Single substitutions in a minibinder against a Bacillaceae HTH-type transcriptional regulator

The starting design was an 89-residue helical minibinder, modelled with its second helix lying across a largely hydrophobic face of the target, an HTH-type transcriptional regulator from Bacillaceae. All structures and outcomes here were computed, and none was confirmed by experiment.

Target: MNQHYEETKDQLITEFTKTIELFGLSTLESRLFAYLYITNEPKTLDEMSEALGKSKTAMSTNIRSLAHLNLVSQVWKKGVRRDMYKANSQLFKLFINFYMRKWIDSTTQQKENLEELVVEANKLNQSDEDTKEHTELILRIDDIMKFHDDLLVTFNELRKGVR

Starting binder: SEEKIELAERAKRALERLQELADRAEDPLVVSALLRLILATMDLIIILGLEKYFDKEEAYEYVRNKLEDIEEKAEELEEMIEEAEEEAQ

Backbone model:
Amino acid sequence: MNQHYEETKDQLITEFTKTIELFGLSTLESRLFAYLYITNEPKTLDEMSEALGKSKTAMSTNIRSLAHLNLVSQVWKKGVRRDMYKANSQLFKLFINFYMRKWIDSTTQQKENLEELVVEANKLNQSDEDTKEHTELILRIDDIMKFHDDLLVTFNELRKGVR
Amino acid sequence: SEEKIELAERAKRALERLQELADRAEDPLVVSALLRLILATMDLIIILGLEKYFDKEEAYEYVRNKLEDIEEKAEELEEMIEEAEEEAQ
Repeated sequence: MNQHYEETKDQLITEFTKTIELFGLSTLESRLFAYLYITNEPKTLDEMSEALGKSKTAMSTNIRSLAHLNLVSQVWKKGVRRDMYKANSQLFKLFINFYMRKWIDSTTQQKENLEELVVEANKLNQSDEDTKEHTELILRIDDIMKFHDDLLVTFNELRKGVR
Repeated sequence: SEEKIELAERAKRALERLQELADRAEDPLVVSALLRLILATMDLIIILGLEKYFDKEEAYEYVRNKLEDIEEKAEELEEMIEEAEEEAQ
């Protein structure tokens, strides 16, 4: 009975981890969050390390990442001196906001990188006859940048609908 | 286009419904299913926002069919949530 319960709980954590990964977290971040969410209890780094079979250093790194994203909170429990963490409840809006922000930030950075490449490419252009391939490259980069602009518009509109 | 606007509004309503259901759901399997439907609905909104990169008729047909599936599954999950809420009374 208790072993069957633990096996069911492990299967639930595994399935929930897969769903969380779809939002863009790493496998370990996702498994740690799923563990904390399903157990719904404050846990120490030692407890996380034992439960996941990973080092305390790995747990510390991943819990800090999750805390930065507001997916977990540090809590205090009477009689426990170690730092404890618990998964935040009602996080679908914050989790979706994290997903959207990740896409927006990445798209913005890629667009900025492309703009720099255009500047560098234009510095290398020396003559009109040498510029046919250069012109075609610049046009392709411009098309990619327009695609990034369309992505940013779409993500920002979606983000407004979630908030 | 009018069809894009209609589908986008329908997808936004589905997303709002799914978010509300996810706030109410307590069973982690139901929550997991709702999160997957939320992602699917967001994908449809993204497809509509990028419509000029697709064959529009194919994109609208795809979005329409997927929205019907999402709405149907949301109804099933809502019934499960309501049954659980009634048992807690």

Binder P28, L29, V31 and S32 met the target around L12, F16, T19 and I38. In the middle of the helix, binder L35, I38, L39 and M42 covered a patch that included target F23, F92, I96 and Y99. Further along, binder I46, L50, K52 and Y53 reached the target's C-terminal helix, between F147 and L158. The binder's first helix contributed A22 and D23.

1. With Y53→H in the binder, predicted affinity held. Histidine kept tyrosine's packing on target F147 and its hydrogen bond to D150, though it no longer packed against D150. A smaller polar ring appeared to suffice, and the starting design remained the running best.

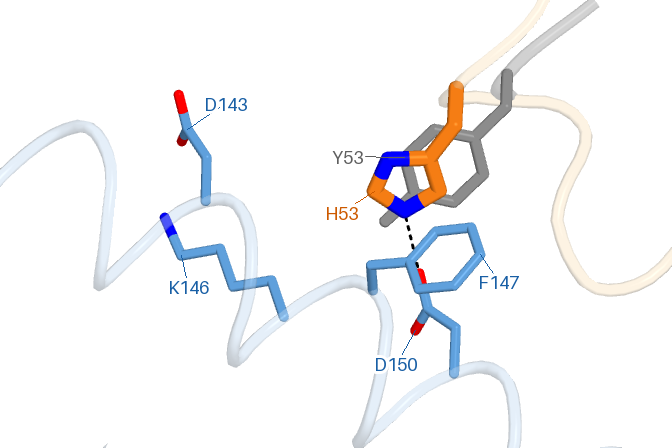
Y53→H near target F147 and D150, with the old side chain gray, the new one orange and target residues blue. Here and below, any dashes link polar atoms that lie close in one sampled model; only those that persist from model to model count as bonds in the text.

2. S32→D was predicted to be binding-neutral. Aspartate, like serine, lay against target F16 and hydrogen-bonded to T19, suggesting that another short polar side chain could do the same job.

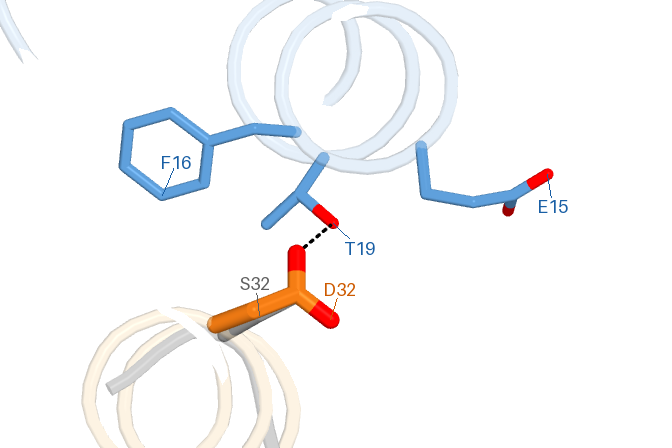
S32→D beside target E15, F16 and T19.

3. Under the P28→W variant, the modelled interaction was essentially unaffected. Proline had touched target L12 and I38, whereas tryptophan touched only I38. The large ring thus found no new partner at this end of the second helix.

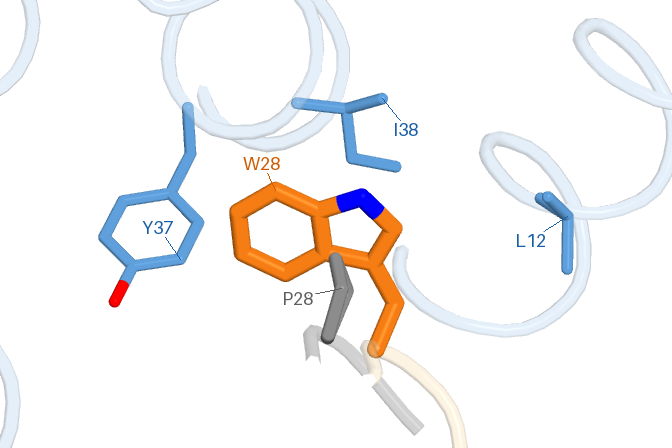
P28→W with target L12, Y37 and I38.

4. When Q19→K was placed in the first helix, computed affinity stayed level. Glutamine had only grazed target F92, K93, I96 and V162. Lysine packed on F92, but binder A22 lost its own contact with that ring, so the two changes may have cancelled.

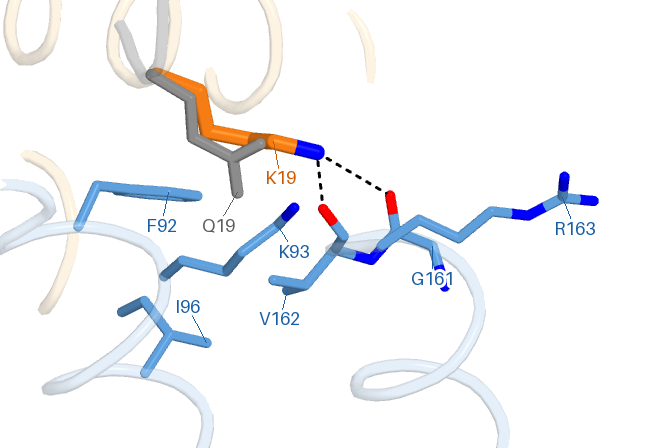
Q19→K near target F92, K93, I96 and V162.

5. I46→V was neutral for predicted binding. Valine, one carbon shorter, stayed against target T154 and F155 but no longer reached L158. That loss was perhaps tolerable because binder M42 and I45 also covered L158.

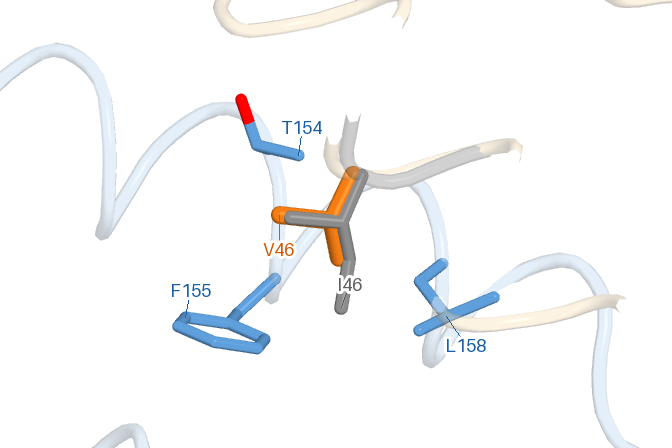
I46→V against target T154, F155 and L158.

6. In the D23→E variant, the predicted interaction was little changed. Aspartate had rested on target Q90, with a hydrogen bond involving the backbone, while glutamate made no lasting contact. The Q90 contact therefore seemed dispensable.

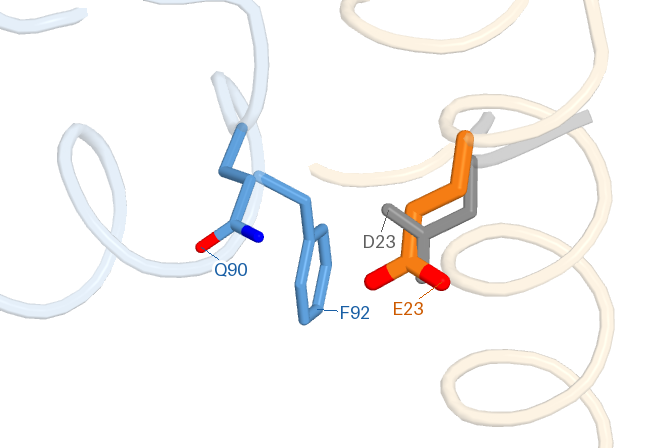
D23→E near target Q90 and F92.

7. With S32→K, predicted affinity fell. The variant could not be placed confidently on the target, so its contacts were unknown. Since serine and aspartate both fitted beside target F16 and T19, lysine's length or positive charge was a plausible cause.

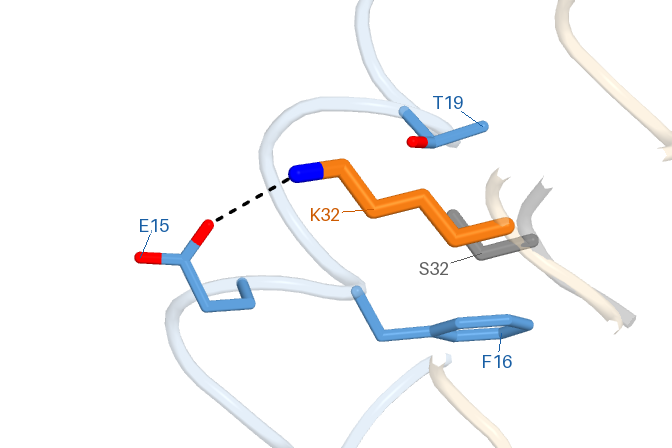
S32→K with target E15, F16 and T19.

8. D43→H was a predicted gain for binding. Aspartate, midway along the second helix, had lacked a stable partner, whereas histidine hydrogen-bonded to target Y99. The new bond, and perhaps the removal of a charge beside the hydrophobic patch, could account for the gain. This variant became the running best.

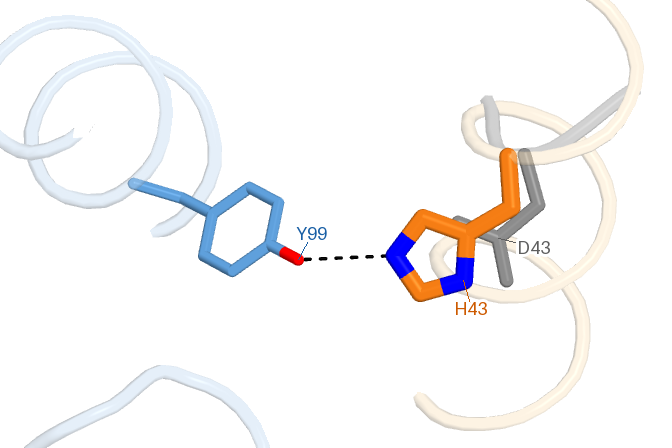
D43→H beside target Y99.

9. Under L29→E, the computed interaction matched that of the running best. Glutamate lay against target L12 as leucine had. At this edge of the interface, its methylene groups could presumably supply the contact while the charge stayed in solvent.

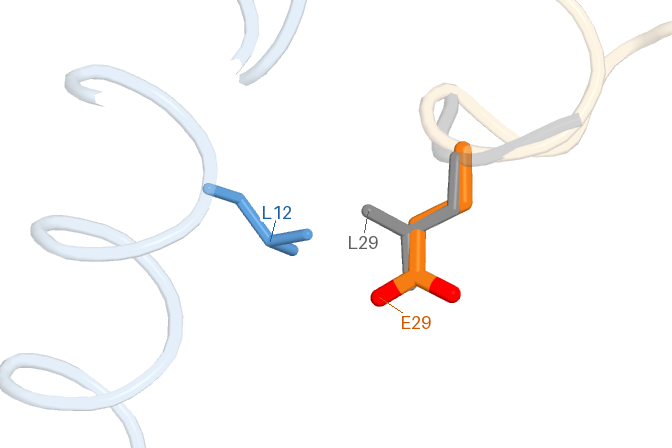
L29→E beside target L12.

10. When Q19→N was introduced, predicted affinity held. Glutamine brushed target F92 and V162, and the shorter asparagine brushed I96 and V162. Neither amide was firmly engaged, consistent with the earlier tolerance of lysine.

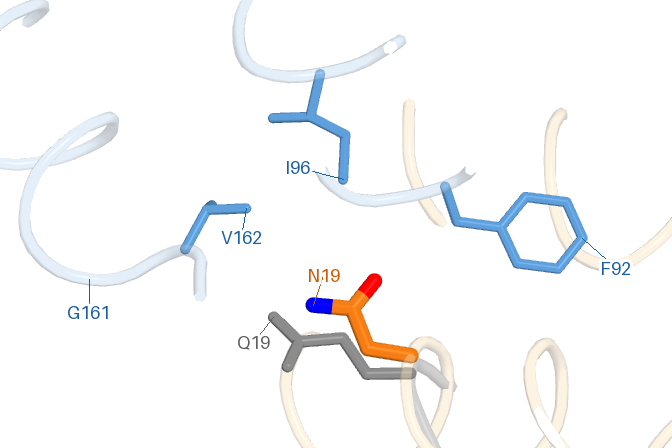
Q19→N near target F92, I96 and V162.

11. L50→Y was a loss for modelled binding. Leucine had packed against target F147, D150 and L151. Tyrosine kept F147 and L151 and added a hydrogen bond to the L151 backbone, but both it and binder Y53 lost their packing on D150. The ring was probably too bulky to sit well against this target helix.

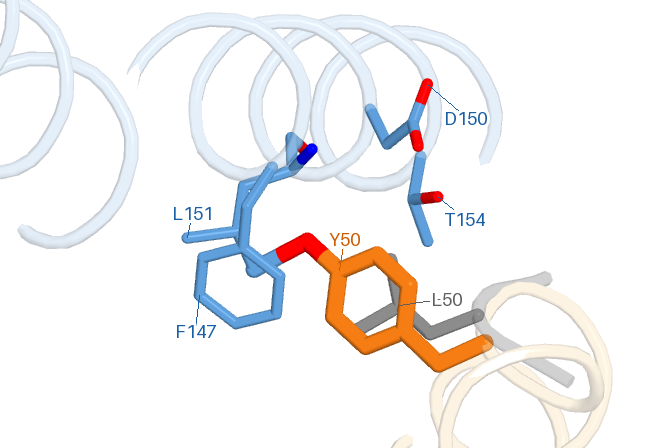
L50→Y against target F147, D150, L151 and T154.

12. In the I38→K variant, interaction with the target was predicted to be disfavoured. Lysine touched the same target residues as isoleucine, F92 and I96. The likely cost lay in bringing a charged group onto a nonpolar surface with no acidic partner.

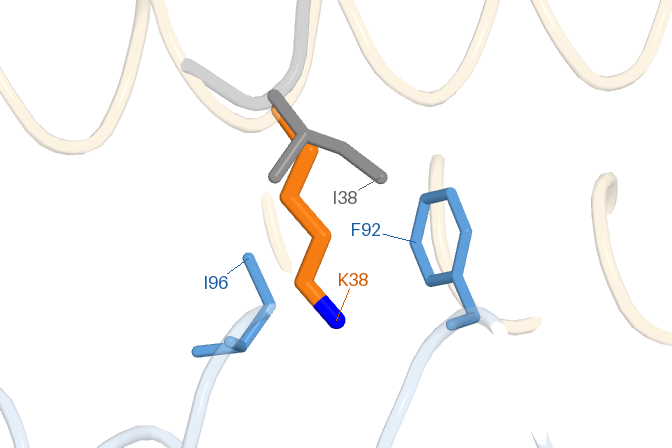
I38→K against target F92 and I96.

13. With L50→F, computed affinity fell. No reliable binding arrangement emerged to compare with leucine's packing on target F147, D150 and L151. Taken with the tyrosine result, this pointed to the aromatic ring, rather than the hydroxyl, as the difficulty.

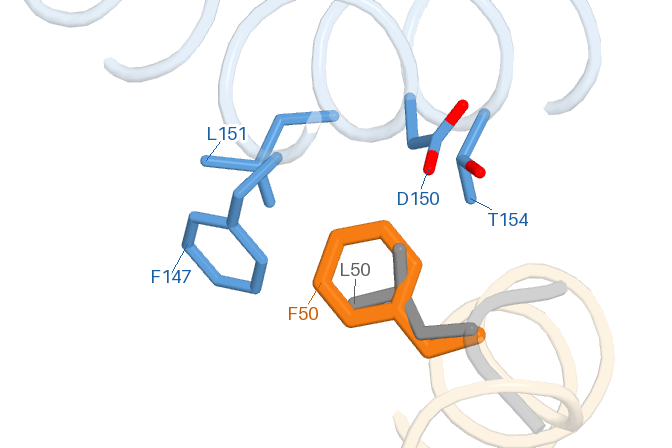
L50→F with target F147, D150, L151 and T154.

14. A22→G was a gain for predicted binding. In the running best, this first-helix alanine had no persistent target contact, and glycine only skimmed target F92. Elsewhere, binder P28, L34 and H43 gained packing on target L12, F92 and Y99, respectively, while binder M42 lost target M100. Removing the methyl group may have let the binder settle differently, although the contacts did not establish a cause. The new running best carried D43→H and A22→G.

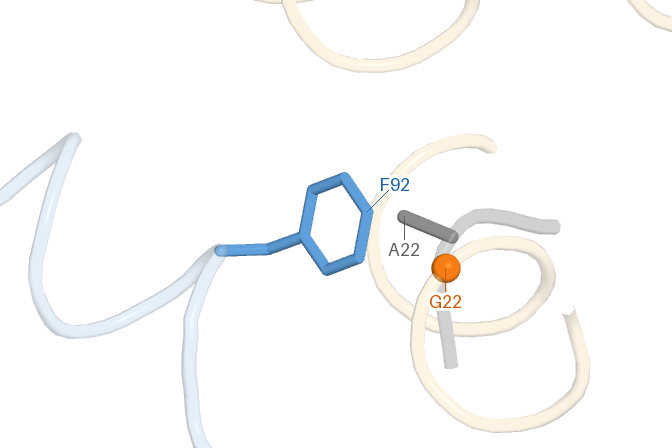
A22→G near target F92.

15. Under Y53→H, now made on this background, the modelled interaction was about the same. Histidine again preserved the packing on target F147 and the hydrogen bond to D150 while giving up the packing on D150. Binder I46 lost target L158, a contact that had already appeared expendable.

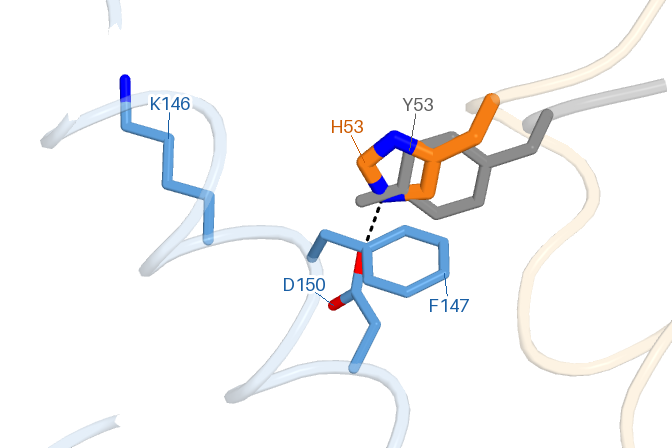
Y53→H near target K146, F147 and D150.

16. When L35→I was put into the binder, predicted affinity fell sharply. Both isomers packed on target F16, T19, F23 and F92, so the immediate partners did not explain the drop. Other contacts shifted: binder Q19 moved from target I96 to V162, and binder M42 regained target M100. Binder V31 and H43 lost their packing on target Y37 and Y99, and binder K52 approached the like-charged target K146. Isoleucine branches nearer the backbone and may have fitted this central pocket poorly enough to displace the helix.

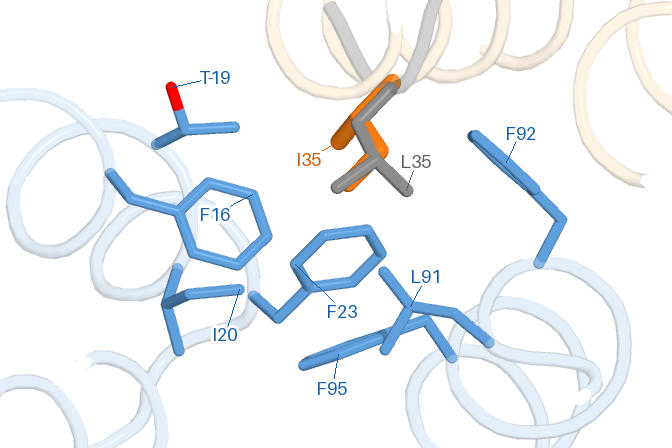
L35→I among target F16, T19, F23, L91 and F92.

17. L50→V was a computed gain for binding. Valine retained leucine's packing on target F147, D150 and L151, although binder L35 lost target F16. No added contact explained the gain, but the losses with both aromatic residues suggested a tight site that suited a smaller aliphatic side chain. L50→V joined D43→H and A22→G in the running best.

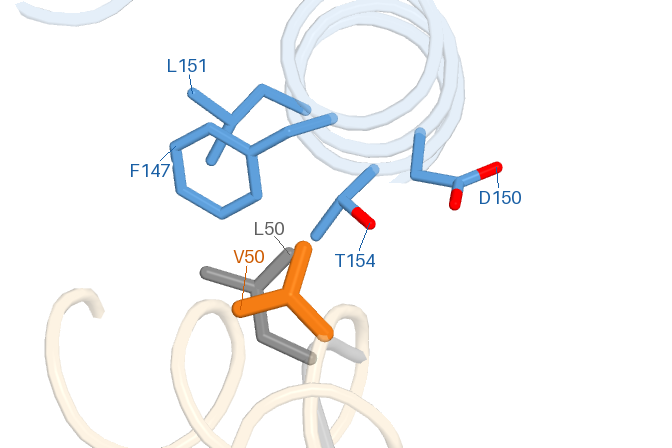
L50→V against target F147, D150, L151 and T154.

18. Under the L15→F variant, the predicted interaction was favoured. Leucine, on the first helix, had scarcely reached target I96 and L158, whereas phenylalanine packed on both and on G161. Binder Q19 gained hydrogen bonds to the backbone of target G161 and R163, and binder E20 packed on R163, while binder P28 lost target L12. The larger ring apparently filled spare room and helped the first helix engage the target's C-terminus. This substitution was carried forward.

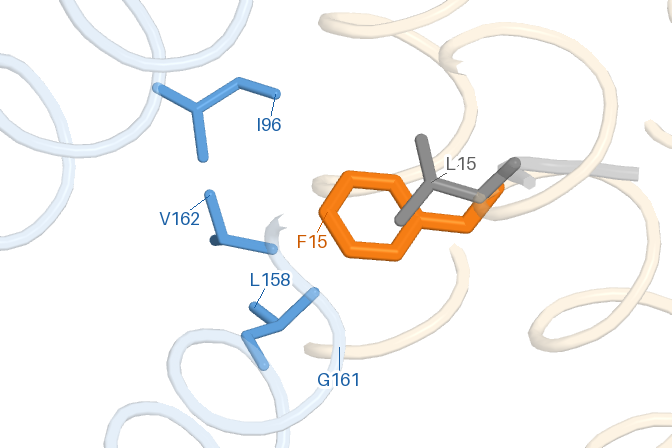
L15→F near target I96, L158, G161 and V162.

The best design overall combined L15→F, A22→G, D43→H and L50→V. It was predicted to bind far better than the starting design, with a confidently modelled interface.

Final binder: SEEKIELAERAKRAFERLQELGDRAEDPLVVSALLRLILATMHLIIILGVEKYFDKEEAYEYVRNKLEDIEEKAEELEEMIEEAEEEAQ

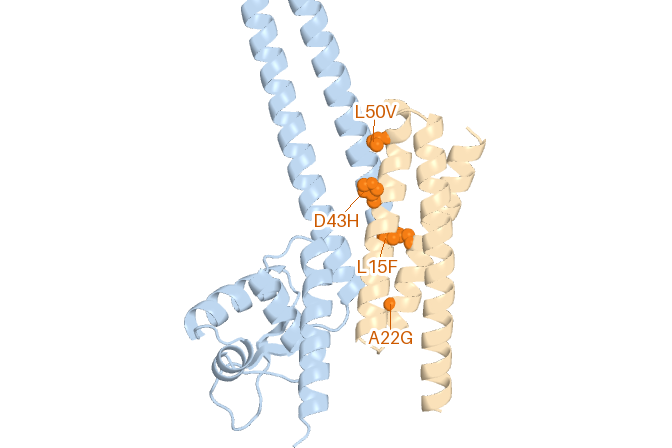
The final complex, with the target pale blue, the binder pale orange and the side chains that differ from the start as orange spheres.

The predictions favoured a binder with a closely fitted nonpolar core. Binder L35, I38, L39 and M42 carried the centre of the interface, over target F23, F92, I96 and Y99. Position 35 preferred leucine even to its isomer, and position 38 preferred a hydrophobic side chain to lysine. The preferred size depended on the site: a small aliphatic residue at binder position 50, against target F147 and L151, but an aromatic ring at position 15, against target I96, L158 and G161.

Polar contacts bordered this core. Binder position 32 accepted a short hydrogen-bonding partner for target T19, and position 53 accepted tyrosine or histidine beside target F147 and D150. In the final model, binder K52 formed a salt bridge with target D150, and binder E20 and D23 did so with target R163. Glycine at binder position 22 and histidine at 43 were also favoured, although neither held a steady target contact in that model. Binder positions 19, 23, 28, 29 and 46 tolerated the substitutions tried on earlier backgrounds. The predictions argued against lysine at 32 or 38, aromatic rings at 50 and, most strongly, isoleucine at 35.